Scientist: The target is a NUDIX hydrolase from the TACK group.

Target sequence: MSEFGSLIDSRRIYDGRVIGLRVDRIRLPSGEVFDREVVEHRGAVAMLPLLDDGRLLLIRQYRHPVGKILLEIPAGTLSDGETPEHCARRELVEETGYTADDLEELFSCFLAPGYSSEKIHLFLATRLRKVGGNPEIDEFIRLEPTTLEDAEKMIEKGEILDAKTISAIAYFLLTR

Starting nanobody, numbered sequentially: EVQLVESGGGLVQAGGSLRLSCVASGIGPNLDLMAWYRQPPGNERDWVATILDDKITYADSVKGRFTVSRDNAKNTLYLQMNSLEPEDTATYYCWDVLNVIWGQGTLVTVSS

Predicted complex (target, then binder):
Amino acid sequence: MSEFGSLIDSRRIYDGRVIGLRVDRIRLPSGEVFDREVVEHRGAVAMLPLLDDGRLLLIRQYRHPVGKILLEIPAGTLSDGETPEHCARRELVEETGYTADDLEELFSCFLAPGYSSEKIHLFLATRLRKVGGNPEIDEFIRLEPTTLEDAEKMIEKGEILDAKTISAIAYFLLTR
Amino acid sequence: EVQLVESGGGLVQAGGSLRLSCVASGIGPNLDLMAWYRQPPGNERDWVATILDDKITYADSVKGRFTVSRDNAKNTLYLQMNSLEPEDTATYYCWDVLNVIWGQGTLVTVSS
């Protein structure tokens, strides 16, 4: 992107299971040079699962980076070569034990574009079917069916703090 | 486009056994996430079992009696049903979760 700076050099610092970290050296049109830290991420999906009775099928999940149990919509990271739709169907089963007959992409967004490449694709998941119990592996995930009214109040009170969850719920409320 | 065909249903006495097969065909069948459902006469479809990669989960009503297995070389999912009871009478369906495709079903009747 020449009008926003030119890449002079790029150095990979870390290549992990979930993220990579690189430092890009950029020359601005002014000639000034600076470094940009970039967190690399393959991308993610999130699903707003709507039960037939109108409640959202939210989950409580421990998030190590913030040291808290958060109330969230189900989500997961894309695997190599996986479409967002296949990822969404797989991750919904893994995290909730439900699948959806209908899956509609609502929007996509960048979660933290100031330093991360992570883009998330948000889906509305409807006509849910139970296909198993909850996962119990190394993460404690609990299902918490929640009315739209309660979810809205929880956002207002700061009881829902997850950005993708707030965005999906707010978008759904504004467009319905 | 994937197609699923169930077979192996039939009439069996209570206490007996049956093995159902679900053969996947077409372009790129993938048996990594598959499920068995059943529909008793006059009722809605009930979940029976799911296989996700190497993990298999069962509904409480069939746990210990039914076993799911998979033969990837034959693109076939199996449901081994033992200790059958009349309440197991249903049309059994396999379902490819990722492609959102049902089979045609195979009828199992368990007589008392």

Colleague: All structures and outcomes here are unverified predictions, computed rather than measured.

Scientist: What's the predicted effect of P29A/T50L/T57Q on binding?

Colleague: Positive, so this becomes the working design. In the binder's CDR2, L50 trades threonine's hydrogen bond to the target's V131 backbone for packing against V93, V131 and G132. Q57 reaches far enough to hydrogen-bond to the target's G133 backbone. Those gains may outweigh contacts lost by the binder's L33 and W95, though no mutation is isolated. CDR1 position 29 has no steady contact either way.

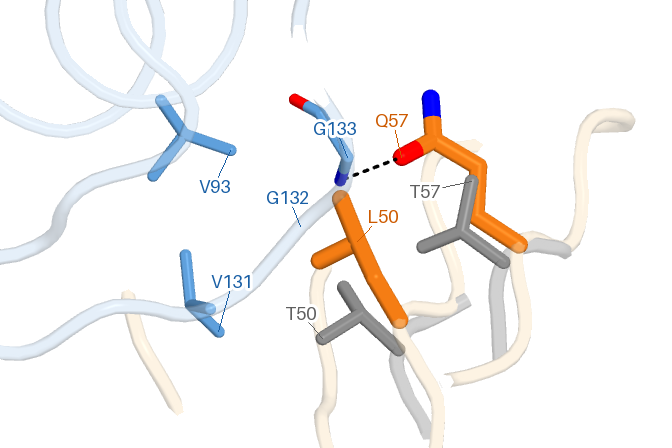
T50L and T57Q beside target V93 and V131–G133, with old side chains gray, new ones orange and target residues blue. Only one of the repeated predictions is pictured each time, with dashes for its possible hydrogen bonds; only those that persist from model to model count as bonds in the text.

Scientist: Would L33E/A35L/L98Y be expected to raise or lower binding?

Colleague: Lower it sharply, with no reliable pose emerging. The binder's L33 in CDR1 and L98 in CDR3 rest against target R90 and H86, while its A35 grazes V131. Added charge or bulk could disturb that fit.

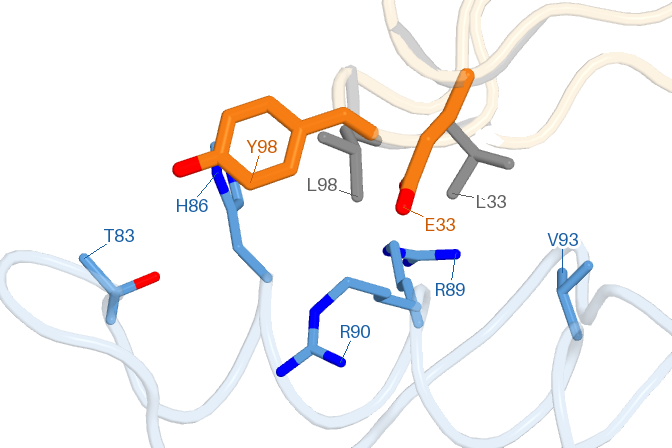
L98Y and L33E on the earlier pose, near target H86, R89 and R90.

Scientist: How does predicted binding shift, if at all, with L50F?

Colleague: Steeply downward, and the model cannot place the binder with confidence. A rigid aromatic ring probably fits less well than leucine against the target's V93 and V131.

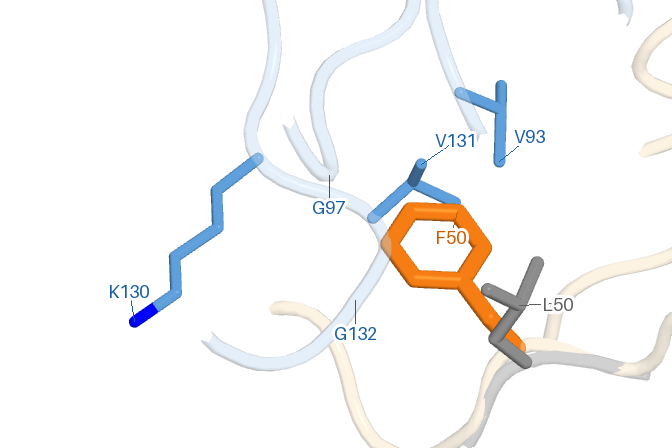
L50F on the earlier pose, near target V93, V131 and G132.

Scientist: Your verdict on L52N: a help, a hindrance, or neither?

Colleague: A predicted help, and it joins the working design. Leucine at this CDR2 position only packs against the target's E94, whereas asparagine hydrogen-bonds to it. An amide plausibly suits that carboxylate better, even though the binder's L50 loses touch with target G132.

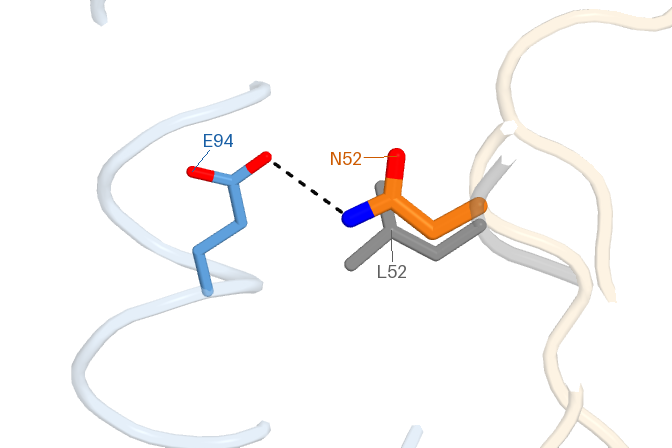
L52N beside target E94.

Scientist: I only have budget for variants that improve predicted binding. Does L33G/Q57R/V100A qualify?

Colleague: It doesn't; predicted binding plunges and the pose becomes uncertain. The mutations strip away the side chain touching target R90, replace the glutamine bonded to G133, and shorten a CDR3 valine lying against R89. Their effects can't be separated here.

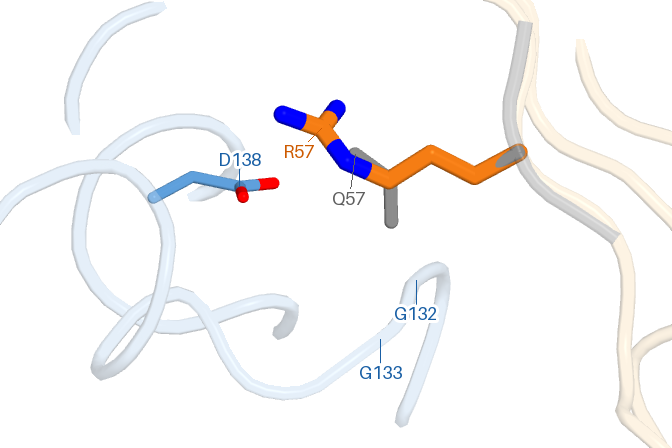
Q57R on the earlier pose, near target G132, G133 and D138.

Scientist: What's the expected effect of L50T/N52F/Q57T?

Colleague: Strongly negative, with no dependable pose. Binder positions 50 and 57 revert to threonine, and phenylalanine cannot supply N52's hydrogen bond to target E94. CDR2 probably gives up too much at once.

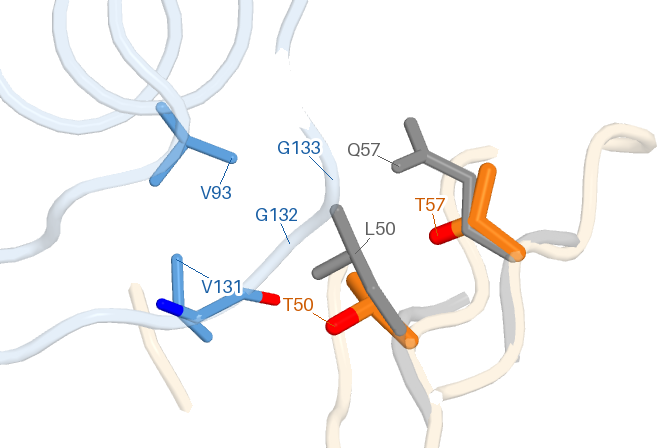
Q57T and L50T on the earlier pose, near target V93 and V131–G133.

Scientist: Relative to the working design, would N52T be expected to raise or lower binding?

Colleague: Lower it, most likely. The hydrogen bond to target E94 disappears and T52 finds no steady partner, although the binder's L50 regains target G132. Polarity alone seems insufficient; threonine may lack the reach.

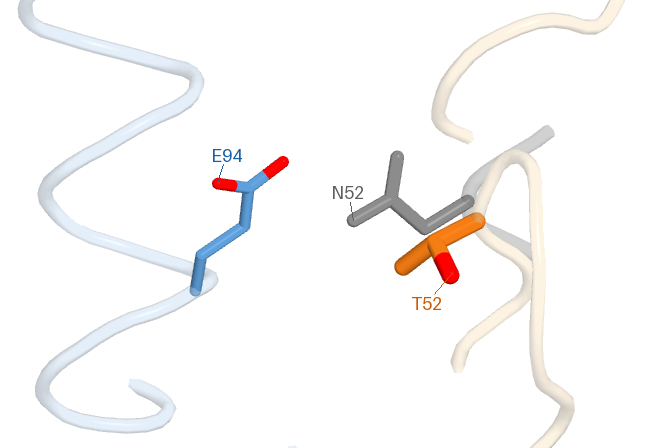
N52T beside target E94.

Scientist: Does modelled binding shift with V100Y?

Colleague: It shifts far downward, and the binder has no convincing placement. Valine sits against the target's R89, where tyrosine's ring is perhaps too bulky.

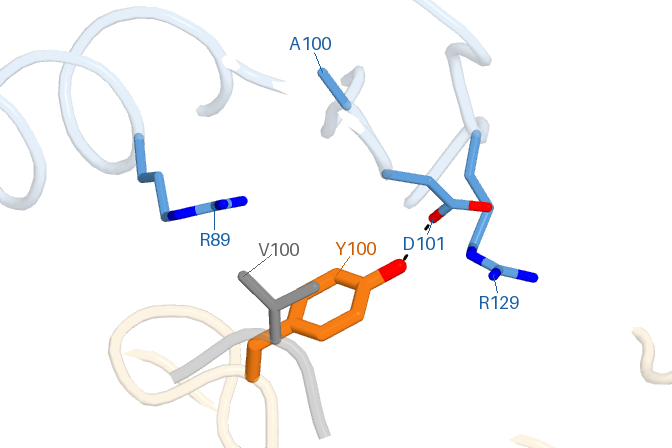
V100Y near target R89, D101 and R129.

Scientist: Is L50Y/V100T a help, a hindrance, or neither?

Colleague: A major predicted hindrance, leaving the pose unresolved. Tyrosine faces the target's V93 and V131, where phenylalanine already fared badly, so I suspect the ring. But threonine also changes the contact with target R89 and could contribute.

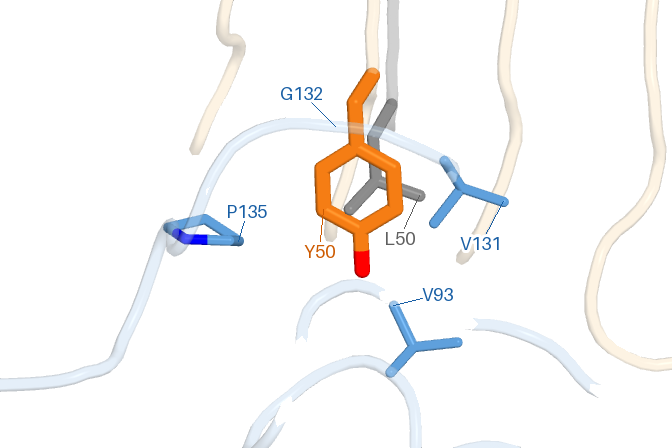
L50Y near target V93, V131 and G132.

Scientist: Would D53G/V100A earn a place in my budget?

Colleague: It would; predicted binding rises greatly, making this the working design. The binder's A100 only brushes target R89 and D101, but other CDR3 residues engage: W95 hydrogen-bonds to T99, V97 packs against R89, and L98 adds R90. CDR2 position 53 has no steady contact before or after.

Alanine may let CDR3 settle closer, or glycine may relax CDR2. Neither is tested alone, and V100A also appears in the much poorer L33G/Q57R/V100A, so context matters.

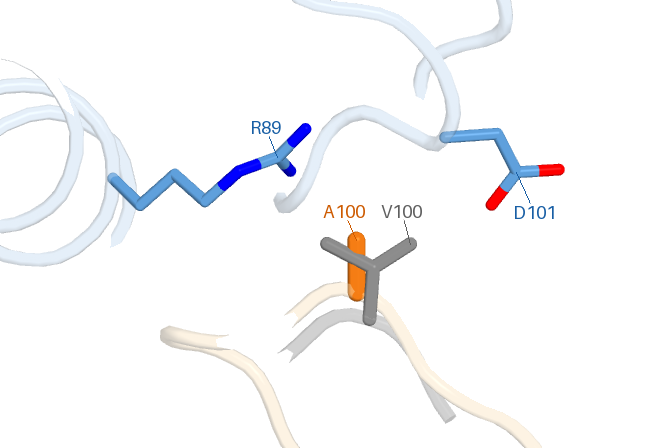
V100A beside target R89 and D101.

Scientist: What effect is predicted for L33F/L98S?

Colleague: A very negative one, with no trustworthy pose. Both binder leucines touch target R90, and L98 also touches H86. Phenylalanine may crowd that surface, while serine offers little to pack against it.

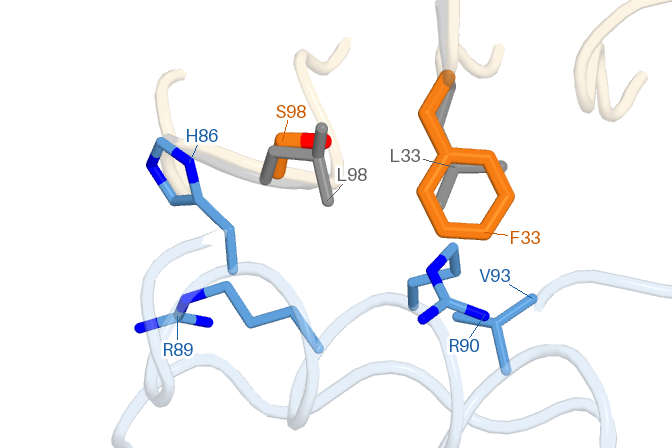
L98S and L33F near target H86, R89 and R90.

Scientist: Is L98N predicted to raise or lower binding?

Colleague: Lower it, the predictions say. Asparagine keeps the contact with target H86 but loses R90. Leucine's nonpolar branch probably suits the hydrocarbon stretch of the arginine side chain better.

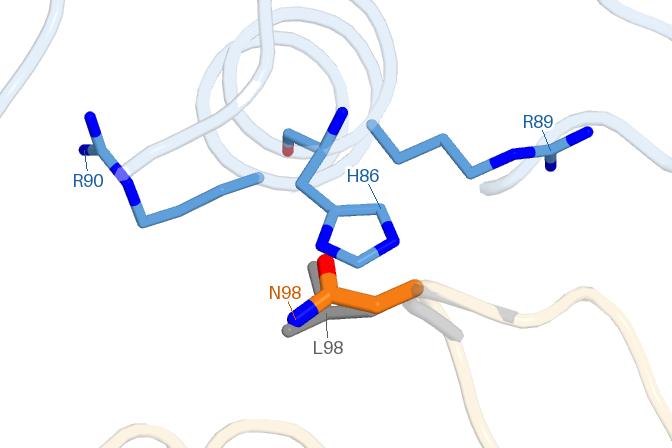
L98N near target H86, R89 and R90.

Scientist: Which way, if any, does computed binding move with Q57L/V97L?

Colleague: Far downward in the model, which settles on no clear pose. L57 has no side-chain group to hydrogen-bond to the target's G133 backbone, and L97 adds bulk beside target R89. Either could be responsible.

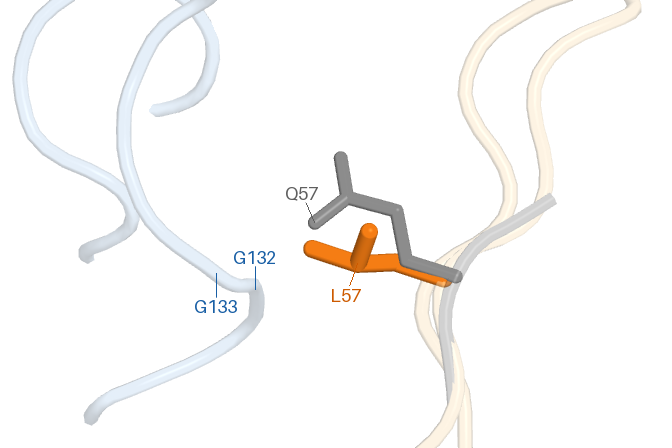
Q57L on the earlier pose, near target G132 and G133.

Scientist: What's your verdict on V97H?

Colleague: It is predicted to be a severe hindrance, and the pose is again in doubt. A larger, polar ring replaces the compact valine against target R89, which suggests that space there is tight.

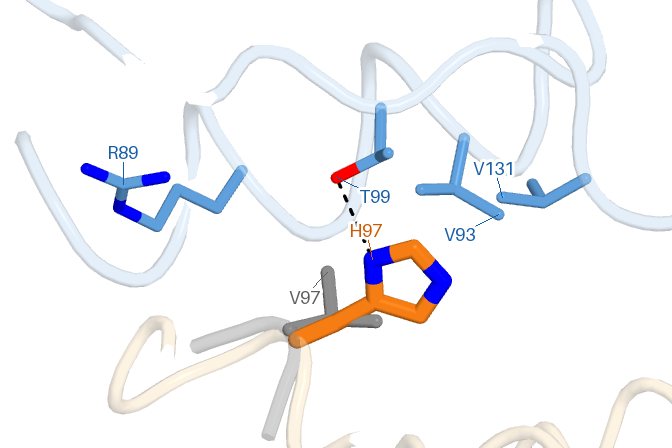
V97H near target R89, V93 and T99.

Scientist: Does L33Y/L50F qualify for my budget?

Colleague: It doesn't; expected binding falls a long way. The binder's Y33 keeps target R90 and hydrogen-bonds to E94, F50 adds G132 to its contacts, and N99 bonds to H86. However, binder W47 loses its hydrogen bond to the V131 backbone, N52 loses its bond to E94, and V97 leaves R89. The rings seem to gain contacts at the expense of more useful ones.

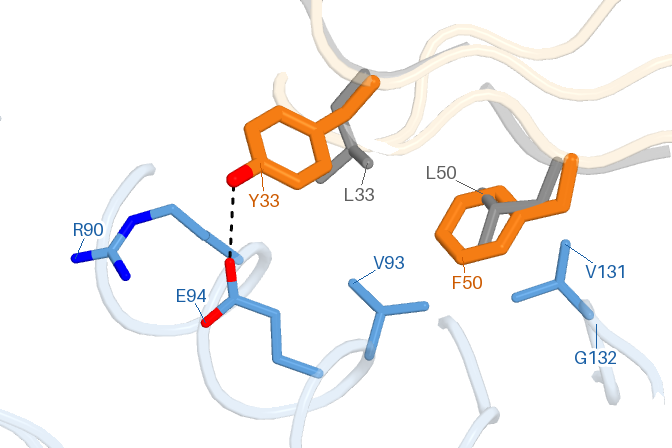
L50F and L33Y near target R90, V93, E94 and V131.

Scientist: Which design is best overall?

Colleague: The one carrying P29A/T50L/L52N/D53G/T57Q/V100A. It has a confidently modelled interface and is predicted to bind far better than the start.

Final sequence: EVQLVESGGGLVQAGGSLRLSCVASGIGANLDLMAWYRQPPGNERDWVALINGDKIQYADSVKGRFTVSRDNAKNTLYLQMNSLEPEDTATYYCWDVLNAIWGQGTLVTVSS

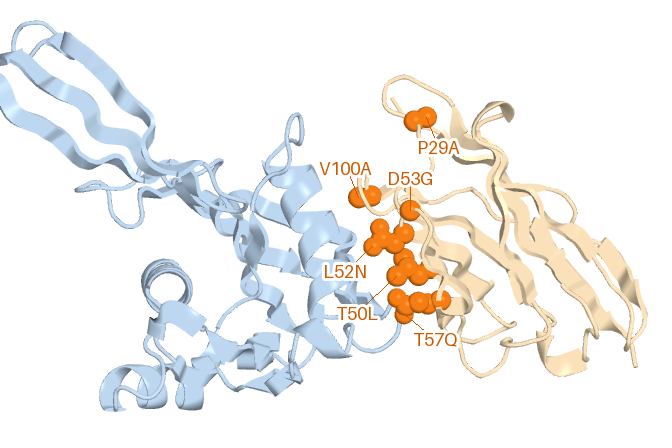
The final complex, with the target pale blue, the binder pale orange and side chains that differ from the start as orange spheres.

Scientist: What does this target want from a binder?

Colleague: Along the target's helical face, the predictions favor modest aliphatic side chains: binder L33 on R90, L98 on H86 and R90, V97 on R89, and L50 between V93 and the loop residue V131.

They favor polar partners with enough reach in CDR2: N52 for target E94 and Q57 for the G133 backbone, accompanied by a salt bridge from K55 to E136. The binder's aromatic Y37, W47 and W102, never varied, cover target R129–G132, with Y37 and W47 bonding to its backbone, while W95 engages T99. Small residues at binder positions 53 and 100 are favored as a pair.

They argue against rings at binder positions 50, 97 and 100, and against replacing L98 with asparagine or N52 with threonine. Changing L33 or Q57 also looks risky, though that evidence comes only from combined mutations.